Designing a minibinder against a Paenibacillus NUDIX domain-containing protein

Target sequence: MGGGASRMEVHFRHIARAVIVHENKILIARLKGAHAFLPGGGVEPGEGAQQALQRELYEELGVVCAVHRFMGVLETHRIDEKGVLQHEISHLFEVSSEQLTSFAHPRSQEDHLDFHWIDLNTDQIKRHDVLPRMMQEHLVRLVAERDCVWMSTFTPT

Starting binder sequence: MRDSKRYERFLKFAEQFPPDFQEVLKLFGKRVTFTIDNGWPVDFEKLERLFLSAVKEIEDEEKRKEYLELYEKNRKRFEDVLFED

Predicted starting complex, target first:
Amino acid sequence: MGGGASRMEVHFRHIARAVIVHENKILIARLKGAHAFLPGGGVEPGEGAQQALQRELYEELGVVCAVHRFMGVLETHRIDEKGVLQHEISHLFEVSSEQLTSFAHPRSQEDHLDFHWIDLNTDQIKRHDVLPRMMQEHLVRLVAERDCVWMSTFTPT
Amino acid sequence: MRDSKRYERFLKFAEQFPPDFQEVLKLFGKRVTFTIDNGWPVDFEKLERLFLSAVKEIEDEEKRKEYLELYEKNRKRFEDVLFED
Repeated sequence: MGGGASRMEVHFRHIARAVIVHENKILIARLKGAHAFLPGGGVEPGEGAQQALQRELYEELGVVCAVHRFMGVLETHRIDEKGVLQHEISHLFEVSSEQLTSFAHPRSQEDHLDFHWIDLNTDQIKRHDVLPRMMQEHLVRLVAERDCVWMSTFTPT
Repeated sequence: MRDSKRYERFLKFAEQFPPDFQEVLKLFGKRVTFTIDNGWPVDFEKLERLFLSAVKEIEDEEKRKEYLELYEKNRKRFEDVLFED
């Protein structure tokens, strides 16, 4: 048999995302011309998820933030066109900042991104294509019910 | 730290094009490489939408048409550079 393992190449990412809610609006980041996502990004080696959120929000928005309760985990995967498994673990945290208390859309420090307050409801979350799509049905409940949740594309429905 | 090696490679490739088109390519390249580096899907339709988002920032209608033609003519080359490992 010699063809080596059938094991595919894996790109793994550890992500931290900020759920920032103010008076029933949630803050989203939008890639210009495309989809949206919650503010945050990759957790670097040697860095905790809280540190990553503080760093990412400072880089994206120039704000100092407080990281509060852990809200849950989202596991996603997909096989890309080169056969590489894109495997992502995202940790969701409740986040606030005293610099994010007006409803003016925050000024982005990154040219490829805009930041917007949108109504915290499922229709708006879907309309803005807040990725990953699995999260769109659950985000309102995550904020309202305060239970920790586990969402995974590995788990059959 | 924040700059992608993929983006840097794309910018070097973009130097062969006219300077005014290079400004569009900087915007396009950042948006595409951000998508790729974050592991989000990108197909040919999304690439086109990301390119259009960059060229839409050009106010001159004739320049926008000109840049779209350059993009279409060079689409395969852009794809090869962006998806090179």

Every structure and outcome here is a prediction, with no binding measurements behind it.

Round 1. Problem: In the binder's second helix, Asn38 lies against target Arg13 and hydrogen-bonds to it, while loop residue Arg2 grazes target Glu59. How do R2Q and N38E fare against the starting design, the first incumbent? Solution: The variant scores far below it and cannot be reliably placed on the target. Glutamate might seem a natural partner for arginine, but it is longer than asparagine and may not reproduce its hydrogen-bond geometry.

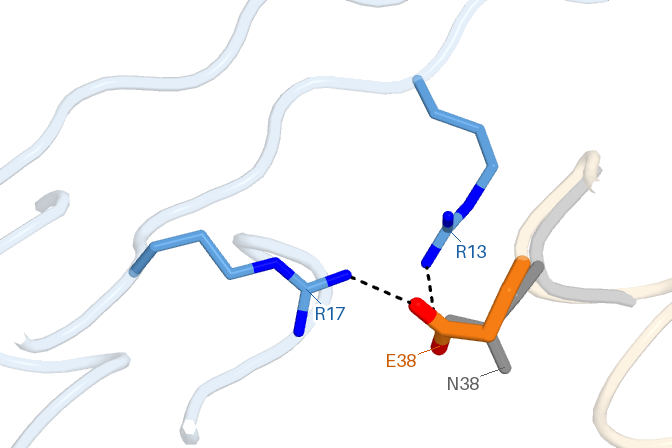
N38E near target Arg13 and Arg17, with the old side chain gray, the new one orange and target residues blue. Here and below, any dashes link polar atoms that lie close in one sampled model; the text counts only contacts that most of the models share.

Round 2. Problem: What if the same binder residues, facing target Glu59 and Arg13, receive R2K and N38L? Solution: The predicted effect is strongly negative, again without a dependable pose. Lysine preserves the charge at position 2, so suspicion falls on leucine, which is about asparagine's size but has no side-chain hydrogen-bonding groups.

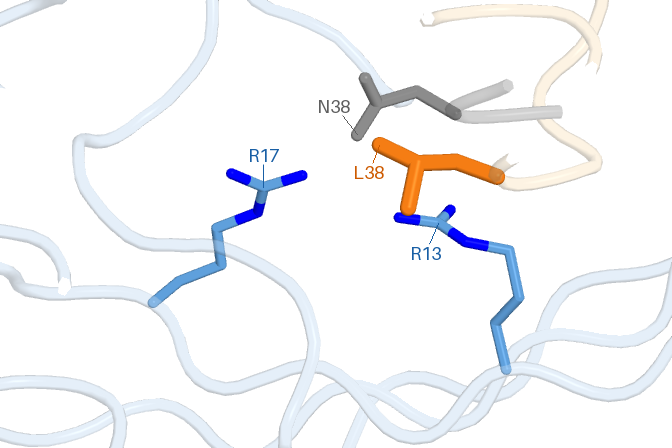
N38L, overlaid on the earlier pose, near target Arg13 and Arg17.

Round 3. Problem: Binder loop residue Trp40 rests against target His35, Phe37 and Leu131 and has a backbone hydrogen bond to Arg78. Leu50, in the third helix, meets target Leu31. What do W40N and L50F do? Solution: They come out far behind in the prediction, and the binding mode is uncertain. Asparagine probably cannot cover the surface that tryptophan's broad rings do, though the bulkier Phe50 could also interfere.

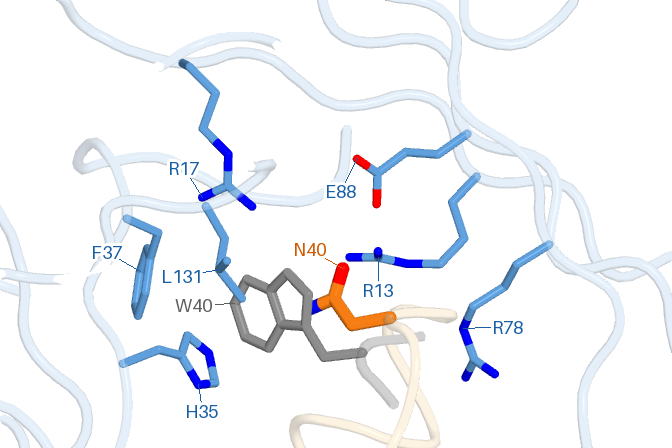
W40N, overlaid on the earlier pose, with target residues including His35, Phe37, Arg78 and Leu131.

Round 4. Problem: Binder Phe83, in the fourth helix, has a backbone hydrogen bond to target Lys82. What follows from combining F83L with N38A, opposite target Arg13? Solution: This design scores far below the incumbent and finds no convincing placement. Leucine can still make backbone bonds, so the likelier cause is alanine's removal of the Asn38 amide.

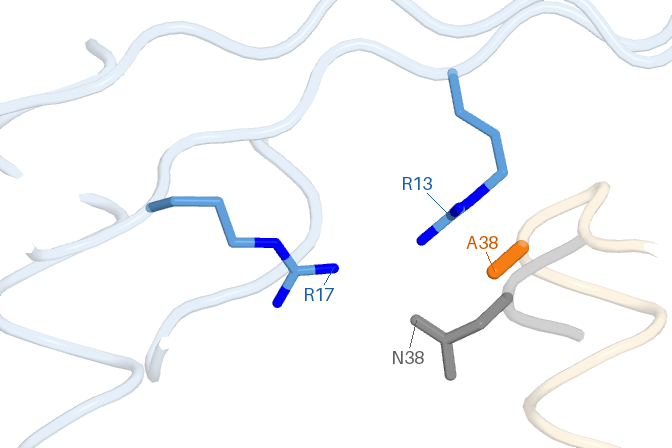
N38A, overlaid on the earlier pose, near target Arg13 and Arg17.

Round 5. Problem: In the binder's second helix, Leu27 brushes target Asp111 and Asp37 brushes target Arg13. What is the effect of L27I with D37N? Solution: The predicted effect is negative. Ile27 has no consistent partner, while Asn37 gains a backbone hydrogen bond to Arg13. Losing a negative charge near that arginine, or putting a beta-branched residue in a helix, may outweigh the new bond.

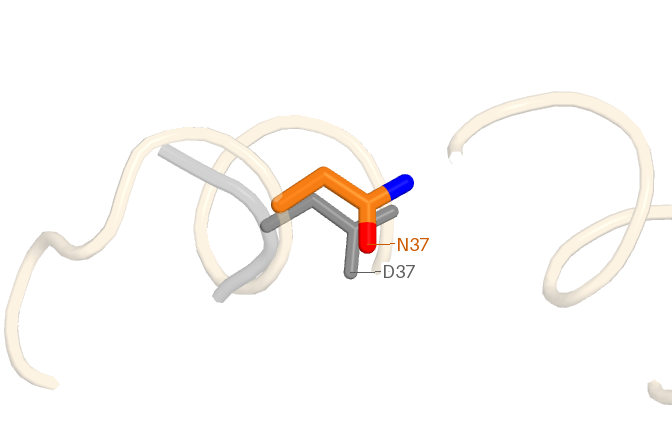
D37N, with no target residue near enough to be drawn.

Round 6. Problem: Binder Arg31, in the second helix, lies against target Leu31, Lys32 and His112, despite sharing the lysine's charge. Ser53, in the third, skims target Lys32 and Gly33. How do R31W and S53A compare with the incumbent? Solution: They come out far behind, with no trustworthy pose. Any relief from charge repulsion is evidently insufficient, perhaps because this spot suits arginine's combination of a flexible chain and a charged tip.

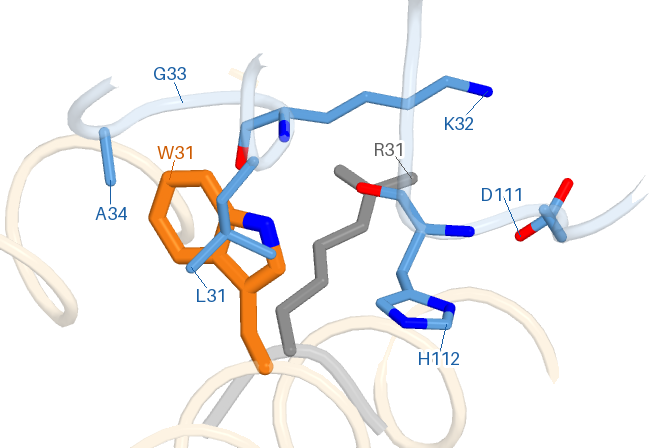
R31W, overlaid on the earlier pose, with target residues including Leu31, Lys32, Asp111 and His112.

Round 7. Problem: Binder Phe34, in the second helix, nestles among target Leu31, Phe37, His112 and Leu113. Arg49, in the third, grazes target Gly33. What happens with F34L and R49Q? Solution: The pair scores far below the incumbent, leaving the docking unresolved. Leucine is hydrophobic, but probably lacks the breadth to fill this largely nonpolar patch.

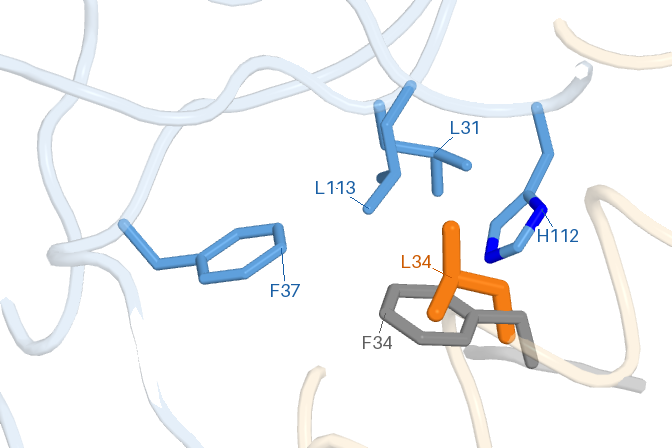
F34L, overlaid on the earlier pose, with target Leu31, Phe37, His112 and Leu113.

Round 8. Problem: Binder Glu57, in the third helix, lightly contacts target Lys32. How does E57Q perform alongside F34I in the nonpolar patch? Solution: The predicted effect is strongly negative, and no reliable complex emerges. Isoleucine also lacks a flat ring, suggesting that hydrophobicity alone is not enough, although neutralizing Glu57 may contribute.

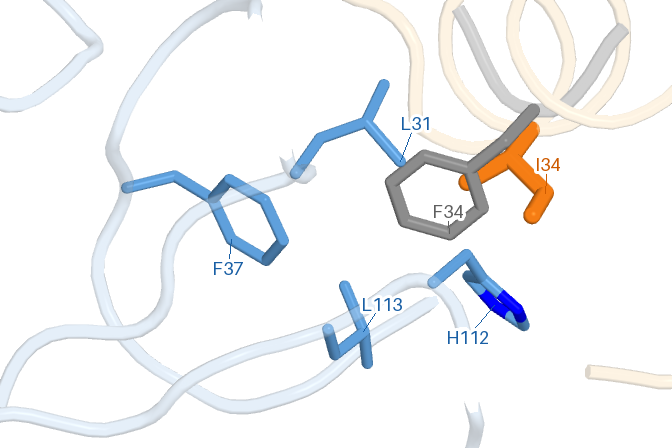
F34I with target Leu31, Phe37, His112 and Leu113.

Round 9. Problem: What if F34T and N38Y together alter the binder's contacts with the nonpolar patch and target Arg13? Solution: The variant falls far behind in the prediction and has no credible pose. Threonine probably leaves the patch underfilled, while tyrosine may be too large for asparagine's place. Either could explain the result.

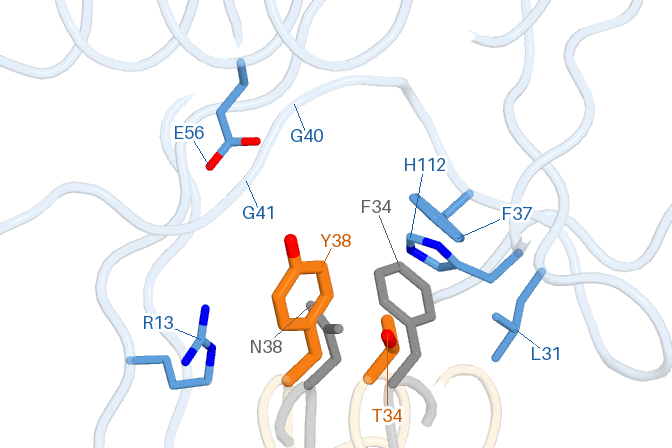
N38Y and F34T with target residues including Arg13, Leu31, Phe37 and His112.

Round 10. Problem: Binder Leu27 only brushes target Asp111, and Ala54, in the third helix, has no regular target contact. What do L27K and A54V do? Solution: They score above the incumbent, and this variant replaces it, carrying both substitutions forward. Lys27 settles against Asp111, plausibly helped by their opposite charges. Val54 stays off the target, and binder Leu50 loses its contact with target Leu31. Valine could be adjusting the binder's own packing, so neither substitution earns sole credit.

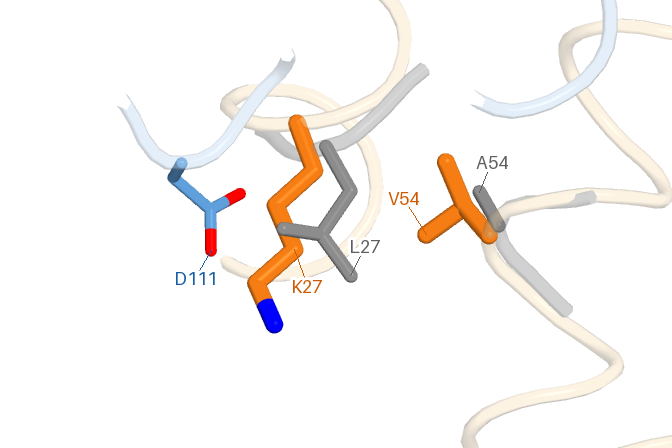
L27K and A54V with target Asp111.

Round 11. Problem: In the new incumbent, Trp40 lies against target His35 and Phe37 and keeps its backbone bond to Arg78, while Ser53 skims target Lys32 and Gly33. How do W40D and S53D fare? Solution: The predicted effect is strongly negative. Asp40 contacts and hydrogen-bonds to His35 and retains the Arg78 bond, but no longer reaches Phe37. Asp53 sits against Gly33. These polar residues apparently cannot make up for the lost aromatic surface.

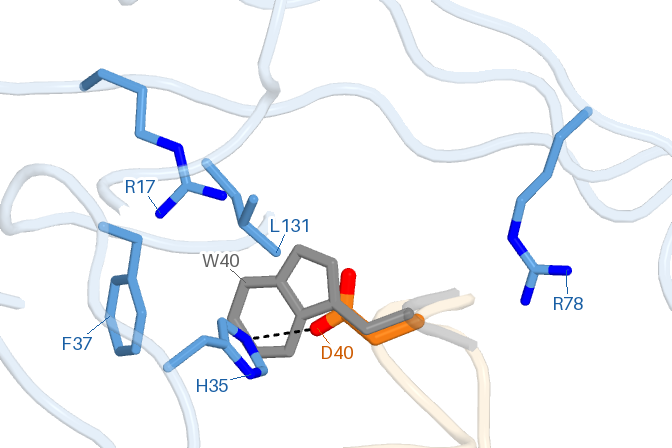
W40D with target residues including His35, Phe37 and Arg78.

Round 12. Problem: Binder Lys27 rests against target Asp111, and Phe34 occupies the nonpolar patch. What follows from K27Q and F34H? Solution: The design comes out far behind. Gln27 only grazes Asp111, and His34 keeps target Leu31, Phe37 and His112 but loses Leu113. Elsewhere, binder Trp40 reaches target Pro132, and binder Asp85 nears the like-charged target Glu9. A smaller, more polar ring and the missing positive charge may both be costly.

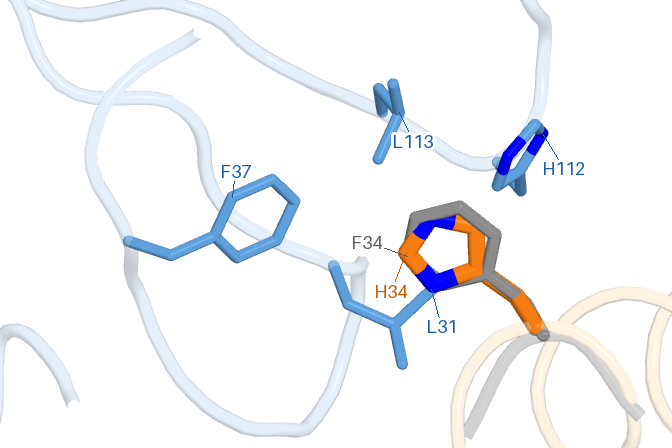
F34H with target Leu31, Phe37, His112 and Leu113.

Round 13. Problem: Binder Lys46, in the third helix, now lightly touches target Ala34 and His35. What results from pairing K46M with F34S in the nonpolar patch? Solution: The variant scores far below the incumbent. Ser34 merely brushes target Leu31 and His112, Met46 skims target Gly33, and binder Trp40 loses target Phe37. Binder Lys27 and Glu57 form salt bridges with target Asp111 and Lys32, respectively, though Glu57 also approaches the like-charged Asp111. The new bridges seemingly cannot compensate for a vacated patch.

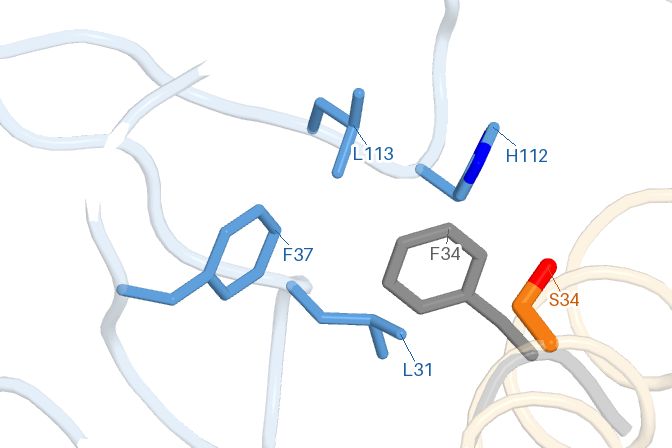
F34S with target Leu31, Phe37, His112 and Leu113.

Round 14. Problem: Binder Leu50 now lies against target Gly33. How does L50V fare with F34K in the nonpolar patch? Solution: The predicted effect is strongly negative. Val50 preserves the Gly33 contact, but Lys34 holds only His112. Binder Arg31 loses target Leu31, and binder Trp40 loses target Phe37. Binder Glu57 again bridges to target Lys32 while nearing Asp111, and binder Arg6 approaches the like-charged target Lys82. A charge in the patch probably loosens the surrounding packing too.

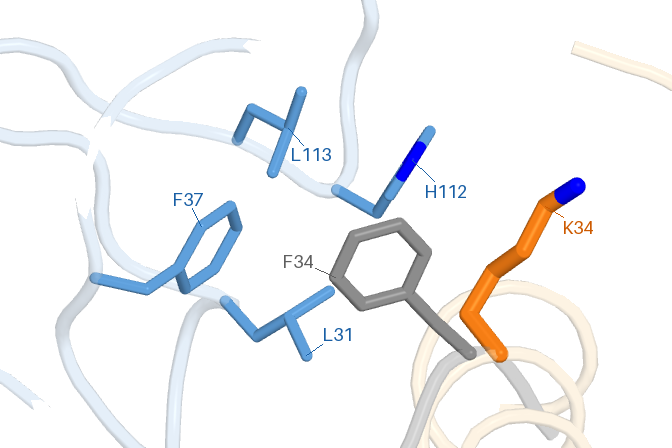
F34K with target Leu31, Phe37, His112 and Leu113.

Round 15. Problem: Binder Arg31 contacts target Leu31 and Lys32, while Trp40 meets target His35, Phe37 and Arg78. What do R31M and W40Q do? Solution: They come out far behind, and the binder's placement becomes unreliable. Methionine keeps a flexible chain but drops the charge, and glutamine lacks tryptophan's rings. Either loss could be responsible.

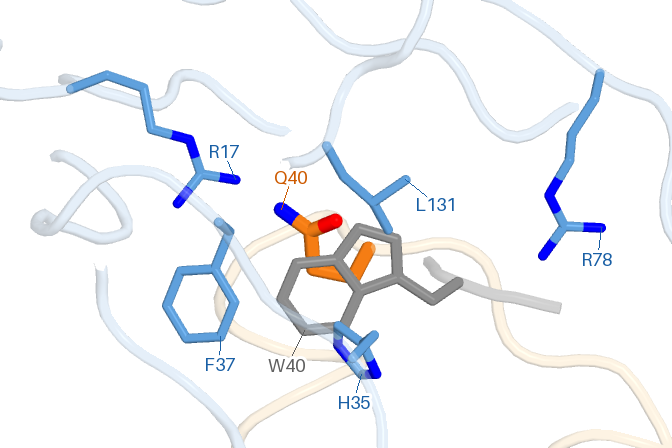
W40Q with target residues including His35, Phe37 and Arg78.

Round 16. Problem: In the binder's second helix, Thr33 has no lasting target contact and Thr35 just reaches target Leu31. What is the effect of T33S with T35L? Solution: The pair comes out ahead in the prediction, and both substitutions pass into a new incumbent. Ser33 stays off the target, Leu35 fits against Leu31, and binder Asp85 regains a salt bridge with target Lys82 seen in the starting design. Leucine plausibly extends the hydrophobic contact beside Phe34, though removing two beta-branched residues may also favor the helix.

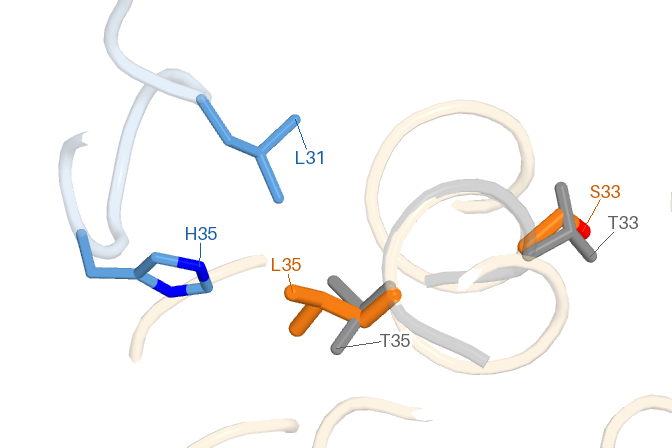
T35L and T33S with target Leu31 and His35.

Round 17. Problem: Neither binder Asp80, in the fourth helix, nor Glu84, in the loop after it, consistently touches the target. What happens when D80K and E84K reverse their charges? Solution: The design scores about level with the incumbent, which is retained. Neither lysine finds a regular target partner, probably explaining why the reversals matter so little.

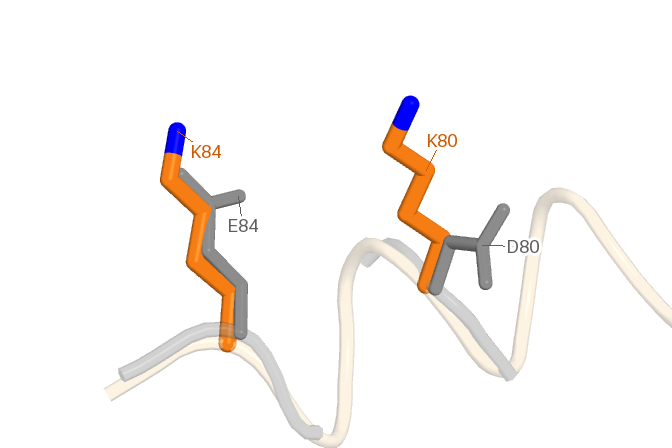
E84K and D80K, with no target residue near enough to be drawn.

Round 18. Problem: Binder Met1, in the opening loop, lies against target Glu59, and Glu57 grazes target Lys32. How do M1L and E57D compare with the incumbent? Solution: They score far below it. Leu1 only brushes target Arg55, Glu56 and Glu59, and the shorter Asp57 loses touch with Lys32. Both contacts weaken, but such modest changes do not readily explain so large a drop.

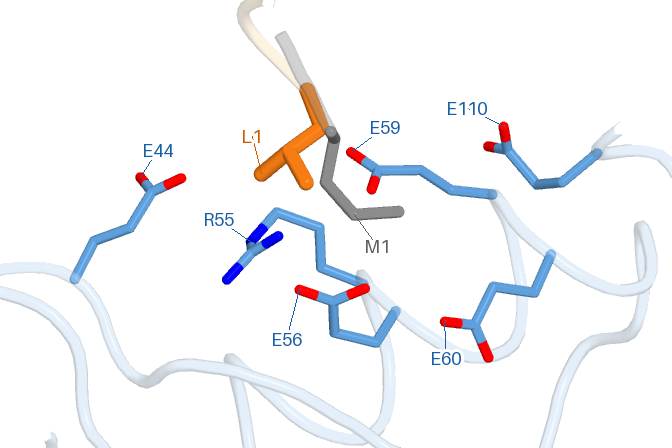
M1L with target residues including Arg55, Glu56 and Glu59.

The best design overall is the incumbent from round 16, carrying L27K, T33S, T35L and A54V. It scores far above the starting design, and its interface is predicted with confidence.

Final binder sequence: MRDSKRYERFLKFAEQFPPDFQEVLKKFGKRVSFLIDNGWPVDFEKLERLFLSVVKEIEDEEKRKEYLELYEKNRKRFEDVLFED

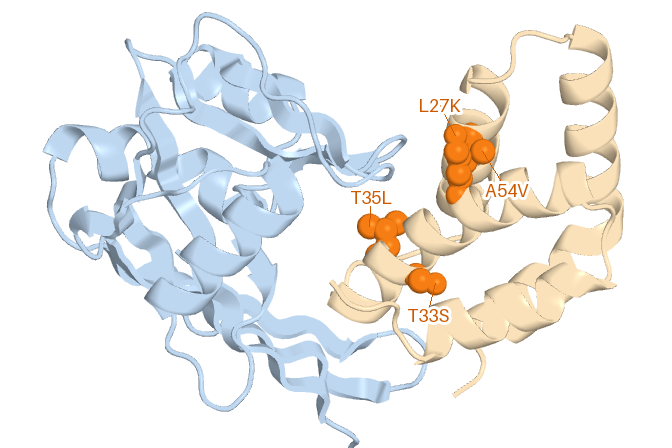
The whole final complex, with the target pale blue, the binder pale orange and side chains that differ from the start as orange spheres.

Because substitutions always came in pairs, what this target wants at each position is an inference. The predictions favor a large nonpolar ring at binder position 34, against target Leu31, Phe37, His112 and Leu113, with leucine at 35 also covering Leu31. They favor a compact amide at 38 facing target Arg13, and tryptophan at 40 against target His35. Positive side chains suit the edge by target Asp111, where binder Lys27 makes contact and Arg31 forms a salt bridge in the final model.

In support, binder Gly39 and Pro41 engage target Arg78, Lys30 meets target His112, and Leu50 meets target Gly33. At the binder's ends, Met1 rests on target Glu59, while Phe83 and Asp85 hold target Lys82.

The predictions argue against smaller or more polar residues at 34 and 40, against replacing Asn38 or Arg31, and, less explicably, against changing Met1 and Glu57 together. An extra hydrogen bond or salt bridge is not expected to repay the loss of central aromatic packing.